# A nanobody interface with an RsaL-like helix-turn-helix protein

## The starting design and its site

The starting design was a nanobody (VHH) of 125 residues, modelled against a bacterial RsaL-like HTH domain-containing protein. All structures and outcomes described here were computed, and none was measured in an assay.

Target sequence: MGKSMGGKSPKLICRTGQEARELRHKFGLNQVDFWGQIEVTQSGGSRYESGRRMPDQVTLLLHLAYGTERQANMLLAHLRQREE

Starting nanobody: DVQLVESGGGLVQPGGSLRLSCAASGRTISDYSMGWFRQAPGKEREFVVAIKPSGTTTDAVSLEGRFTISRDNAKNTVYLQINSLRPEDTAVYYCASTDLVGMLLLRKPQAYDYWGQGTLVTVSS

Residues are numbered sequentially along each chain, without an antibody numbering scheme. The nanobody met the target through its CDR3 loop. Binder residues Leu100, Leu105, Gln110 and Ala111 gathered around target Phe27, while Leu104 and Lys108 covered target Leu29. At the other side of the site, binder Asp99 and Val101 lay along target Thr68 and Glu69. Each round was made from, and compared with, the best design so far.

## CDR3 against target Phe27, Leu29 and Tyr66

Round 1 combined Val101→Lys with Gln110→Trp and ranked far worse. Valine had rested against target Glu69 and glutamine against target Phe27, but the variant could not be placed reliably. Both replacements were larger, so crowding was a possible cause, although neither was tested alone.

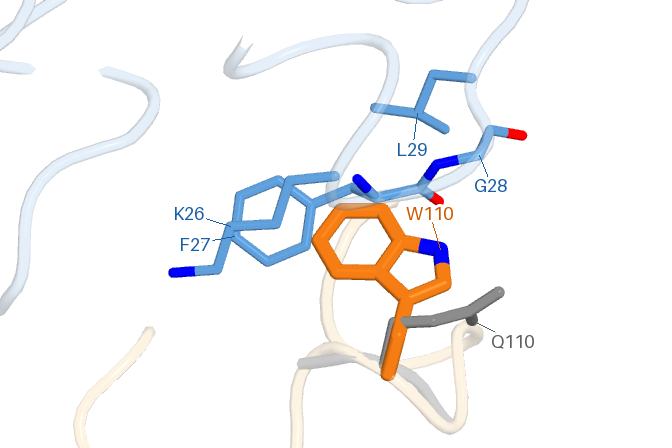
Gln110→Trp is overlaid on the earlier pose near target Phe27 and Leu29, with the old side chain gray, the new one orange and target residues blue. These views use one predicted model apiece and draw its polar contacts as dashes; only those that persist from model to model count as bonds in the text.

In round 2, Leu105→Arg was predicted to destabilize the complex severely. Leucine had lain against the rings of target Phe27 and Tyr66, and with arginine no dependable pose emerged. A long, charged side chain probably suited this nonpolar surface poorly.

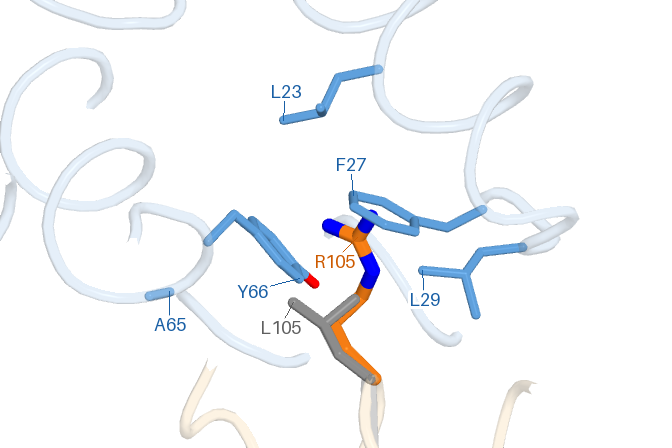
Leu105→Arg is overlaid on the earlier pose beside target Phe27 and Tyr66.

Leu104→Pro, in round 3, ranked worse. Leucine had touched target Leu29, Asp33 and Gln37. Proline kept Leu29 and Gln37 but exchanged Asp33 for Tyr66, and binder Gln110 lost its contact with target Phe27. The shorter, more rigid residue may have shifted the loop.

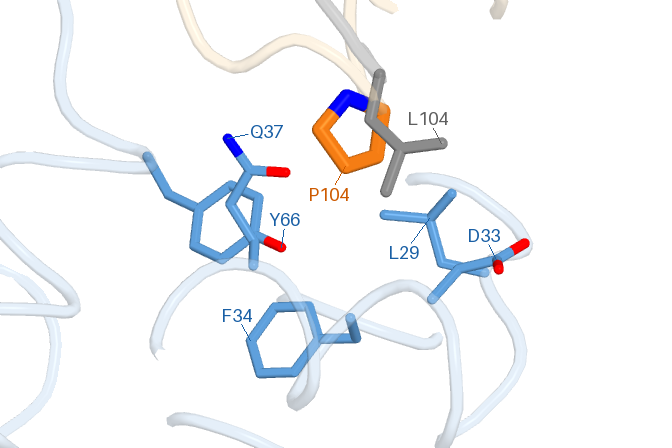
Leu104→Pro is shown among target Leu29, Asp33, Gln37 and Tyr66.

Round 4 paired Leu104→Asn with Lys108→Asp and was computed to be highly unfavorable. Both original side chains had covered target Leu29, whereas the variant's position was uncertain. Short polar groups offer little nonpolar surface, which may explain the result of the pair.

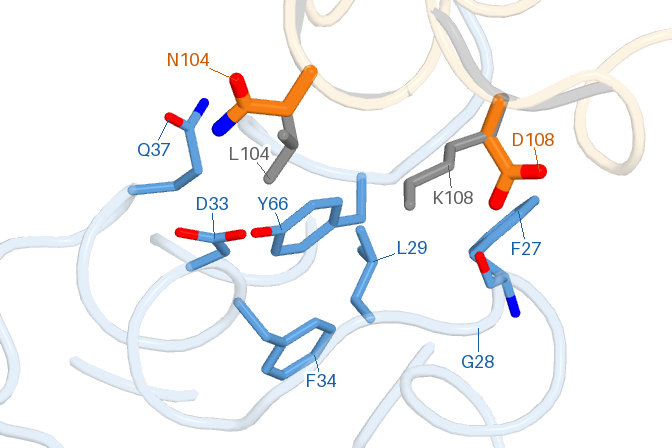
Leu104→Asn and Lys108→Asp are overlaid on the earlier pose near target Leu29, Asp33 and Gln37.

Leu100→Thr and Gln110→Asp, made together in round 5, ranked much worse. Both positions had flanked target Phe27, with Leu100 also meeting target Thr68. No reliable pose remained, perhaps because smaller, more polar residues left the aromatic ring poorly covered.

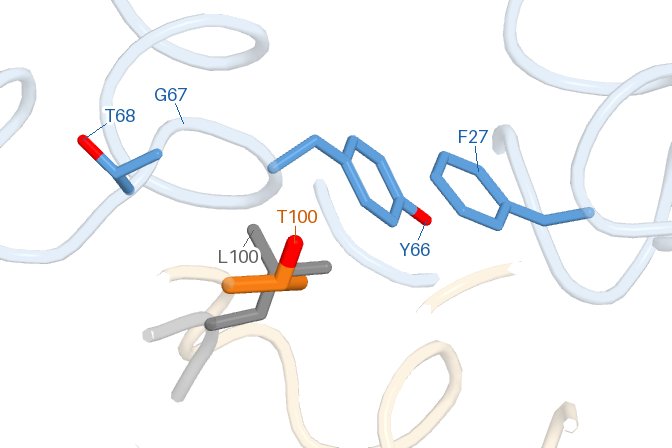
Leu100→Thr is shown with target Phe27, Tyr66, Gly67 and Thr68.

Round 6 introduced Leu104→Thr and Leu105→Pro, which together were predicted to destabilize the complex greatly. The adjacent leucines had spanned target Leu29, Phe27 and Tyr66. The variant gave no trustworthy placement, and lost hydrophobic bulk or a proline-constrained backbone could have contributed.

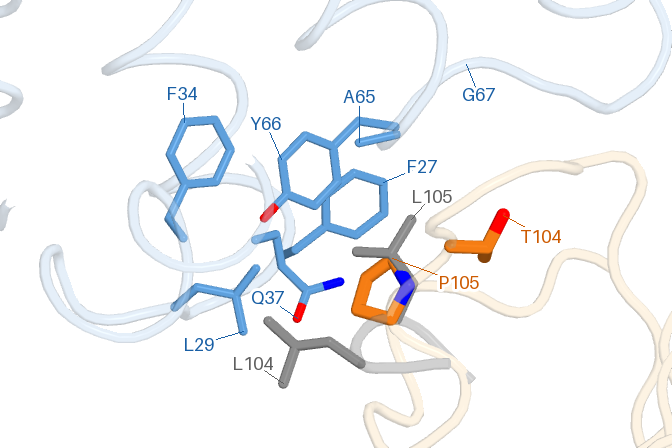
Leu104→Thr and Leu105→Pro are overlaid on the earlier pose near target Phe27, Leu29 and Tyr66.

With Val101→Thr and Leu105→Phe, round 7 ranked far worse. The original residues had met target Glu69 and the Phe27–Tyr66 pair, respectively. With no well-defined pose for the variant, this round could not separate the substitutions' effects.

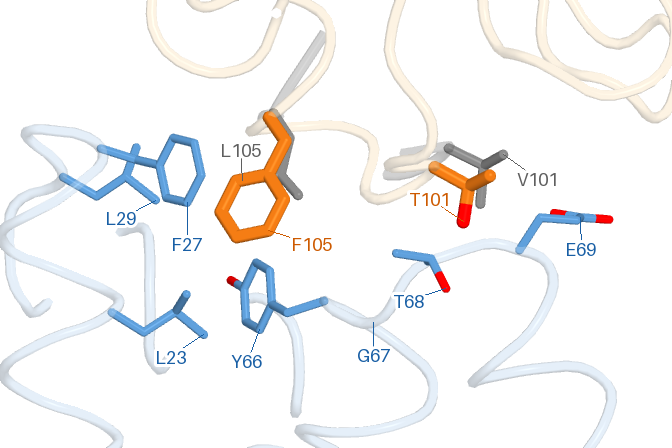
Val101→Thr and Leu105→Phe are shown with target Phe27, Tyr66 and Glu69.

Round 8 tested Leu105→Phe alone, and it was computed to be strongly unfavorable. The placement was again unreliable, so this substitution could have accounted for the previous result. Hydrophobicity was evidently not enough: the space by target Phe27 and Tyr66 seemed to require leucine's size and branched shape. The starting design remained the best so far.

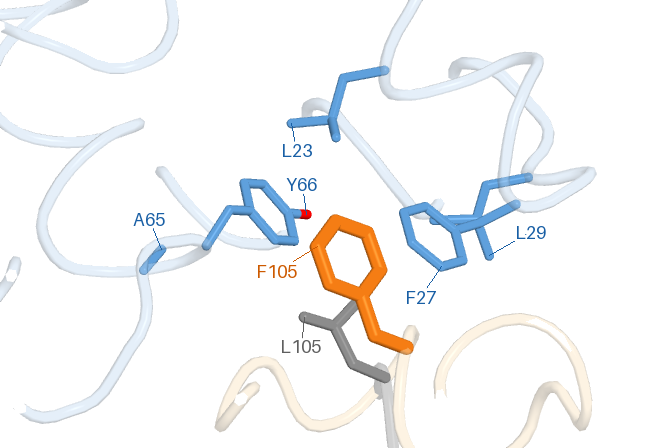
Leu105→Phe is shown beside target Phe27 and Tyr66.

## Target residues 66 to 69 and the rim around Phe27

Round 9 combined Pro53→Thr in CDR2 with Leu100→Tyr and ranked better. Proline had made no consistent contact, whereas threonine lay against target Glu69 and hydrogen-bonded to it. Tyrosine kept leucine's contacts with target Phe27 and Thr68 and extended them to Tyr66 and Gly67, plausibly because its broad ring could cover the loop between the helices. Either substitution may have helped, and both were carried forward.

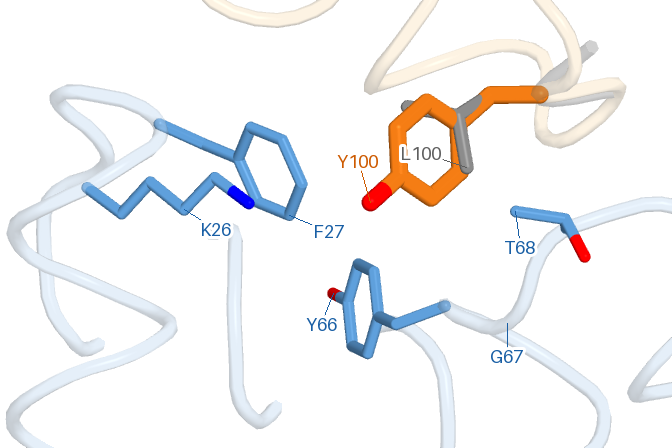
Leu100→Tyr is shown with target Phe27, Tyr66, Gly67 and Thr68.

In round 10, the reversion Tyr100→Leu together with Gln110→Gly was predicted to destabilize the complex. Position 100 lost target Tyr66 and Gly67, and glycine only grazed target Lys26 and Phe27, where glutamine had rested on the ring. Binder Thr53 and Val101 also stopped packing against target Glu69, and binder Asp99 lost its backbone hydrogen bond to that residue. This was consistent with a role for tyrosine, without isolating it.

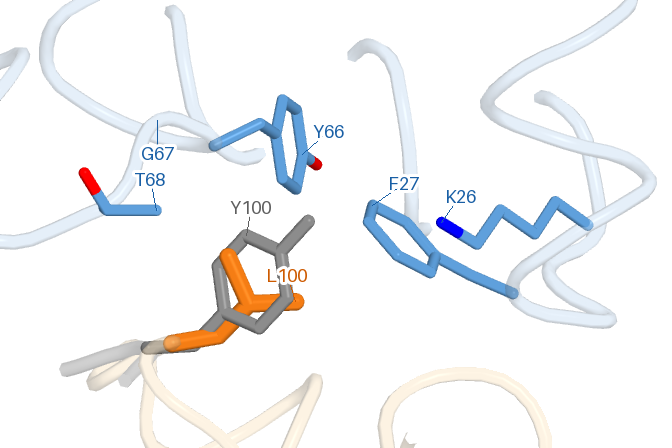
Tyr100→Leu is shown with target Phe27, Tyr66, Gly67 and Thr68.

Leu104→Val with Leu105→Phe, in round 11, ranked far worse. The leucines had covered the surface from target Leu29 to Tyr66, and the variant could not be positioned with confidence. Since phenylalanine alone had been highly unfavorable earlier, little could be concluded about valine.

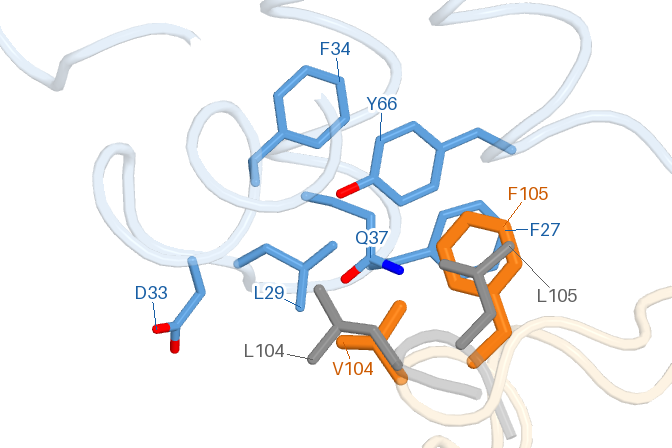
Leu104→Val and Leu105→Phe are shown with target Phe27, Leu29, Gln37 and Tyr66.

Round 12 brought Thr56→Ile and Lys108→Arg, and the ranking was essentially unchanged. Position 56 in CDR2 made no lasting contact in either form. Lysine had touched target Leu29 and hydrogen-bonded to the backbone of target Gly28. Arginine did the same and also bonded to the Phe27 backbone, without evident benefit. Neither substitution was kept.

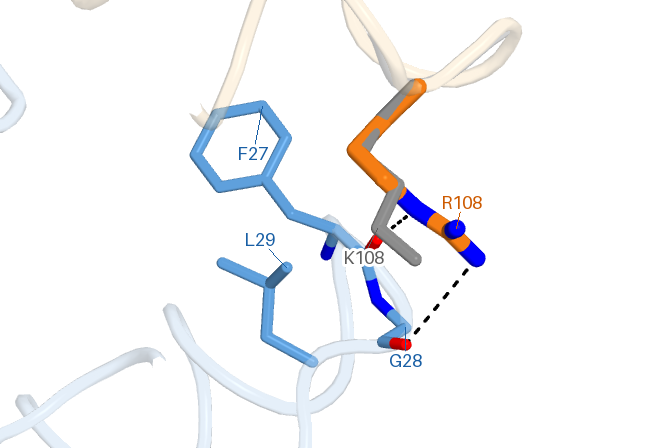
Lys108→Arg is shown beside target Phe27, Gly28 and Leu29.

## Polar groups and exposed backbone

Gly102→Asn, the sole substitution of round 13, was predicted to stabilize the complex. Glycine had only brushed target Ala65. Asparagine hydrogen-bonded to target Gln37 and the backbone of Ala65, and lay against Tyr66. Its short amide, both donor and acceptor, appeared well matched to these polar groups. Although binder Lys108 lost its packing against target Leu29, this became the best design so far.

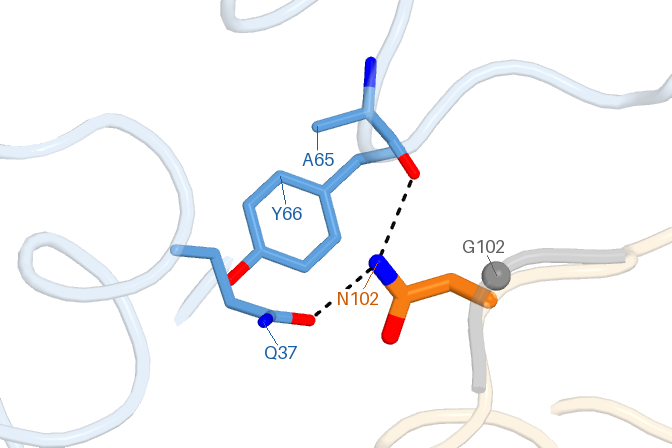
Gly102→Asn is shown among target Gln37, Ala65 and Tyr66.

Round 14 joined Val101→Gly to Lys108→Arg and was computed to be favorable. Valine's packing against target Glu69 gave way to a hydrogen bond from the glycine backbone. Lysine had by then only skimmed the target, whereas arginine covered target Leu29 and bonded to the backbone of Phe27 and Gly28, as suits a guanidinium group near a helix end. Arginine had brought no gain in round 12, so the benefit may have come from glycine or from the changed surroundings. Both were retained.

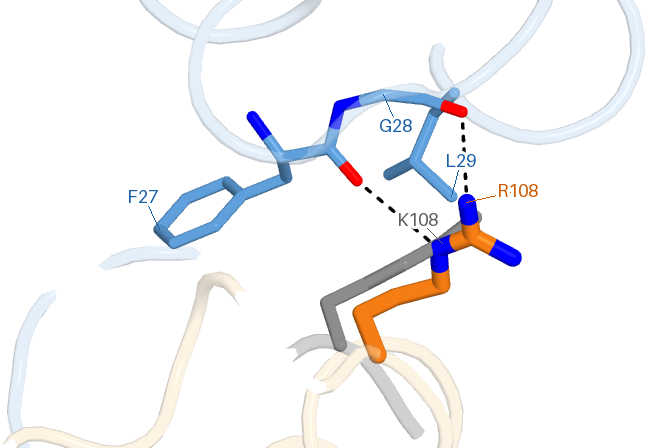
Lys108→Arg is shown with target Phe27, Gly28 and Leu29.

In round 15, Asp99→Leu ranked about the same and was not adopted. Aspartate had by this stage formed a salt bridge with target Arg70. Leucine gave this up but kept the contact with target Thr68 and the backbone-to-backbone hydrogen bond with Glu69, suggesting that the charge pair added little.

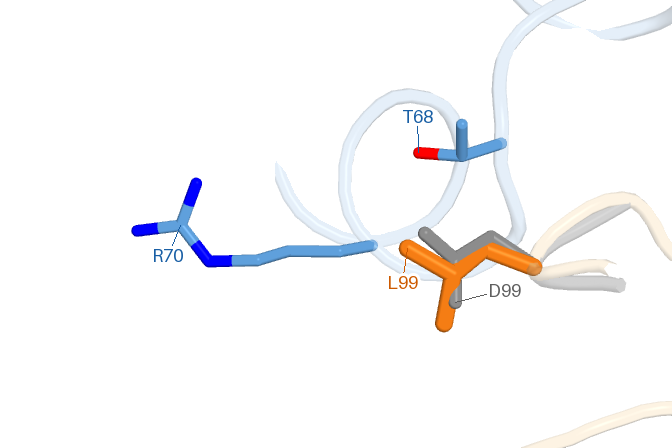
Asp99→Leu is shown beside target Thr68 and Arg70.

Round 16 combined Thr98→Ser with Asp99→Leu and was computed to be roughly neutral. Neither residue at position 98 engaged the target consistently, and leucine again kept target Thr68 and Glu69 while forfeiting Arg70. Binder Arg108 lost its bond to the target Gly28 backbone, for reasons the contacts did not reveal. The pair was not carried forward.

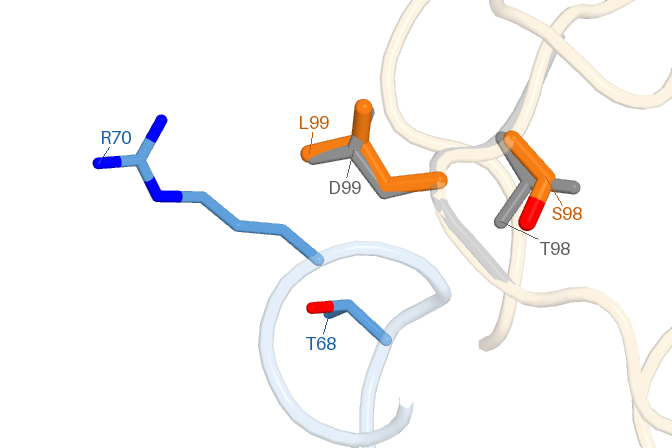
Thr98→Ser and Asp99→Leu are shown with target Thr68 and Arg70.

## The complex as a whole

The best design overall came from round 14 and carried Pro53→Thr, Leu100→Tyr, Val101→Gly, Gly102→Asn and Lys108→Arg. It ranked far better than the start, and its interface was predicted with confidence, although Thr53 was no longer among the contacting residues.

Final nanobody: DVQLVESGGGLVQPGGSLRLSCAASGRTISDYSMGWFRQAPGKEREFVVAIKTSGTTTDAVSLEGRFTISRDNAKNTVYLQINSLRPEDTAVYYCASTDYGNMLLLRRPQAYDYWGQGTLVTVSS

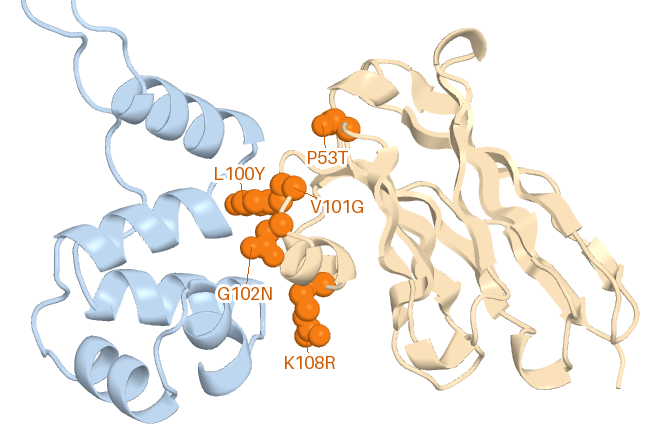
The whole final complex is shown with the target pale blue, the binder pale orange and the side chains that differ from the start as orange spheres.

The predictions favored a hydrophobic core over target Phe27, Leu29 and Tyr66, bordered by hydrogen bonds. At the core, they preferred leucine at binder positions 104 and 105, with Gln110 and Ala111 against target Phe27. Around it, the clearest gain came from a small amide at 102, bridging target Gln37 and the Ala65 backbone. Tyrosine at 100 covering target residues 66 to 68, glycine at 101 bonding to Glu69 and arginine at 108 reaching the Phe27–Gly28 backbone were favored only within pairs of substitutions. Position 99 accepted aspartate or leucine, both of which preserved its backbone bond.

The predictions argued against arginine or phenylalanine at 105 and proline at 104. Less directly, they also discouraged shrinking the side chains that covered target Phe27 and Leu29 or making them more polar.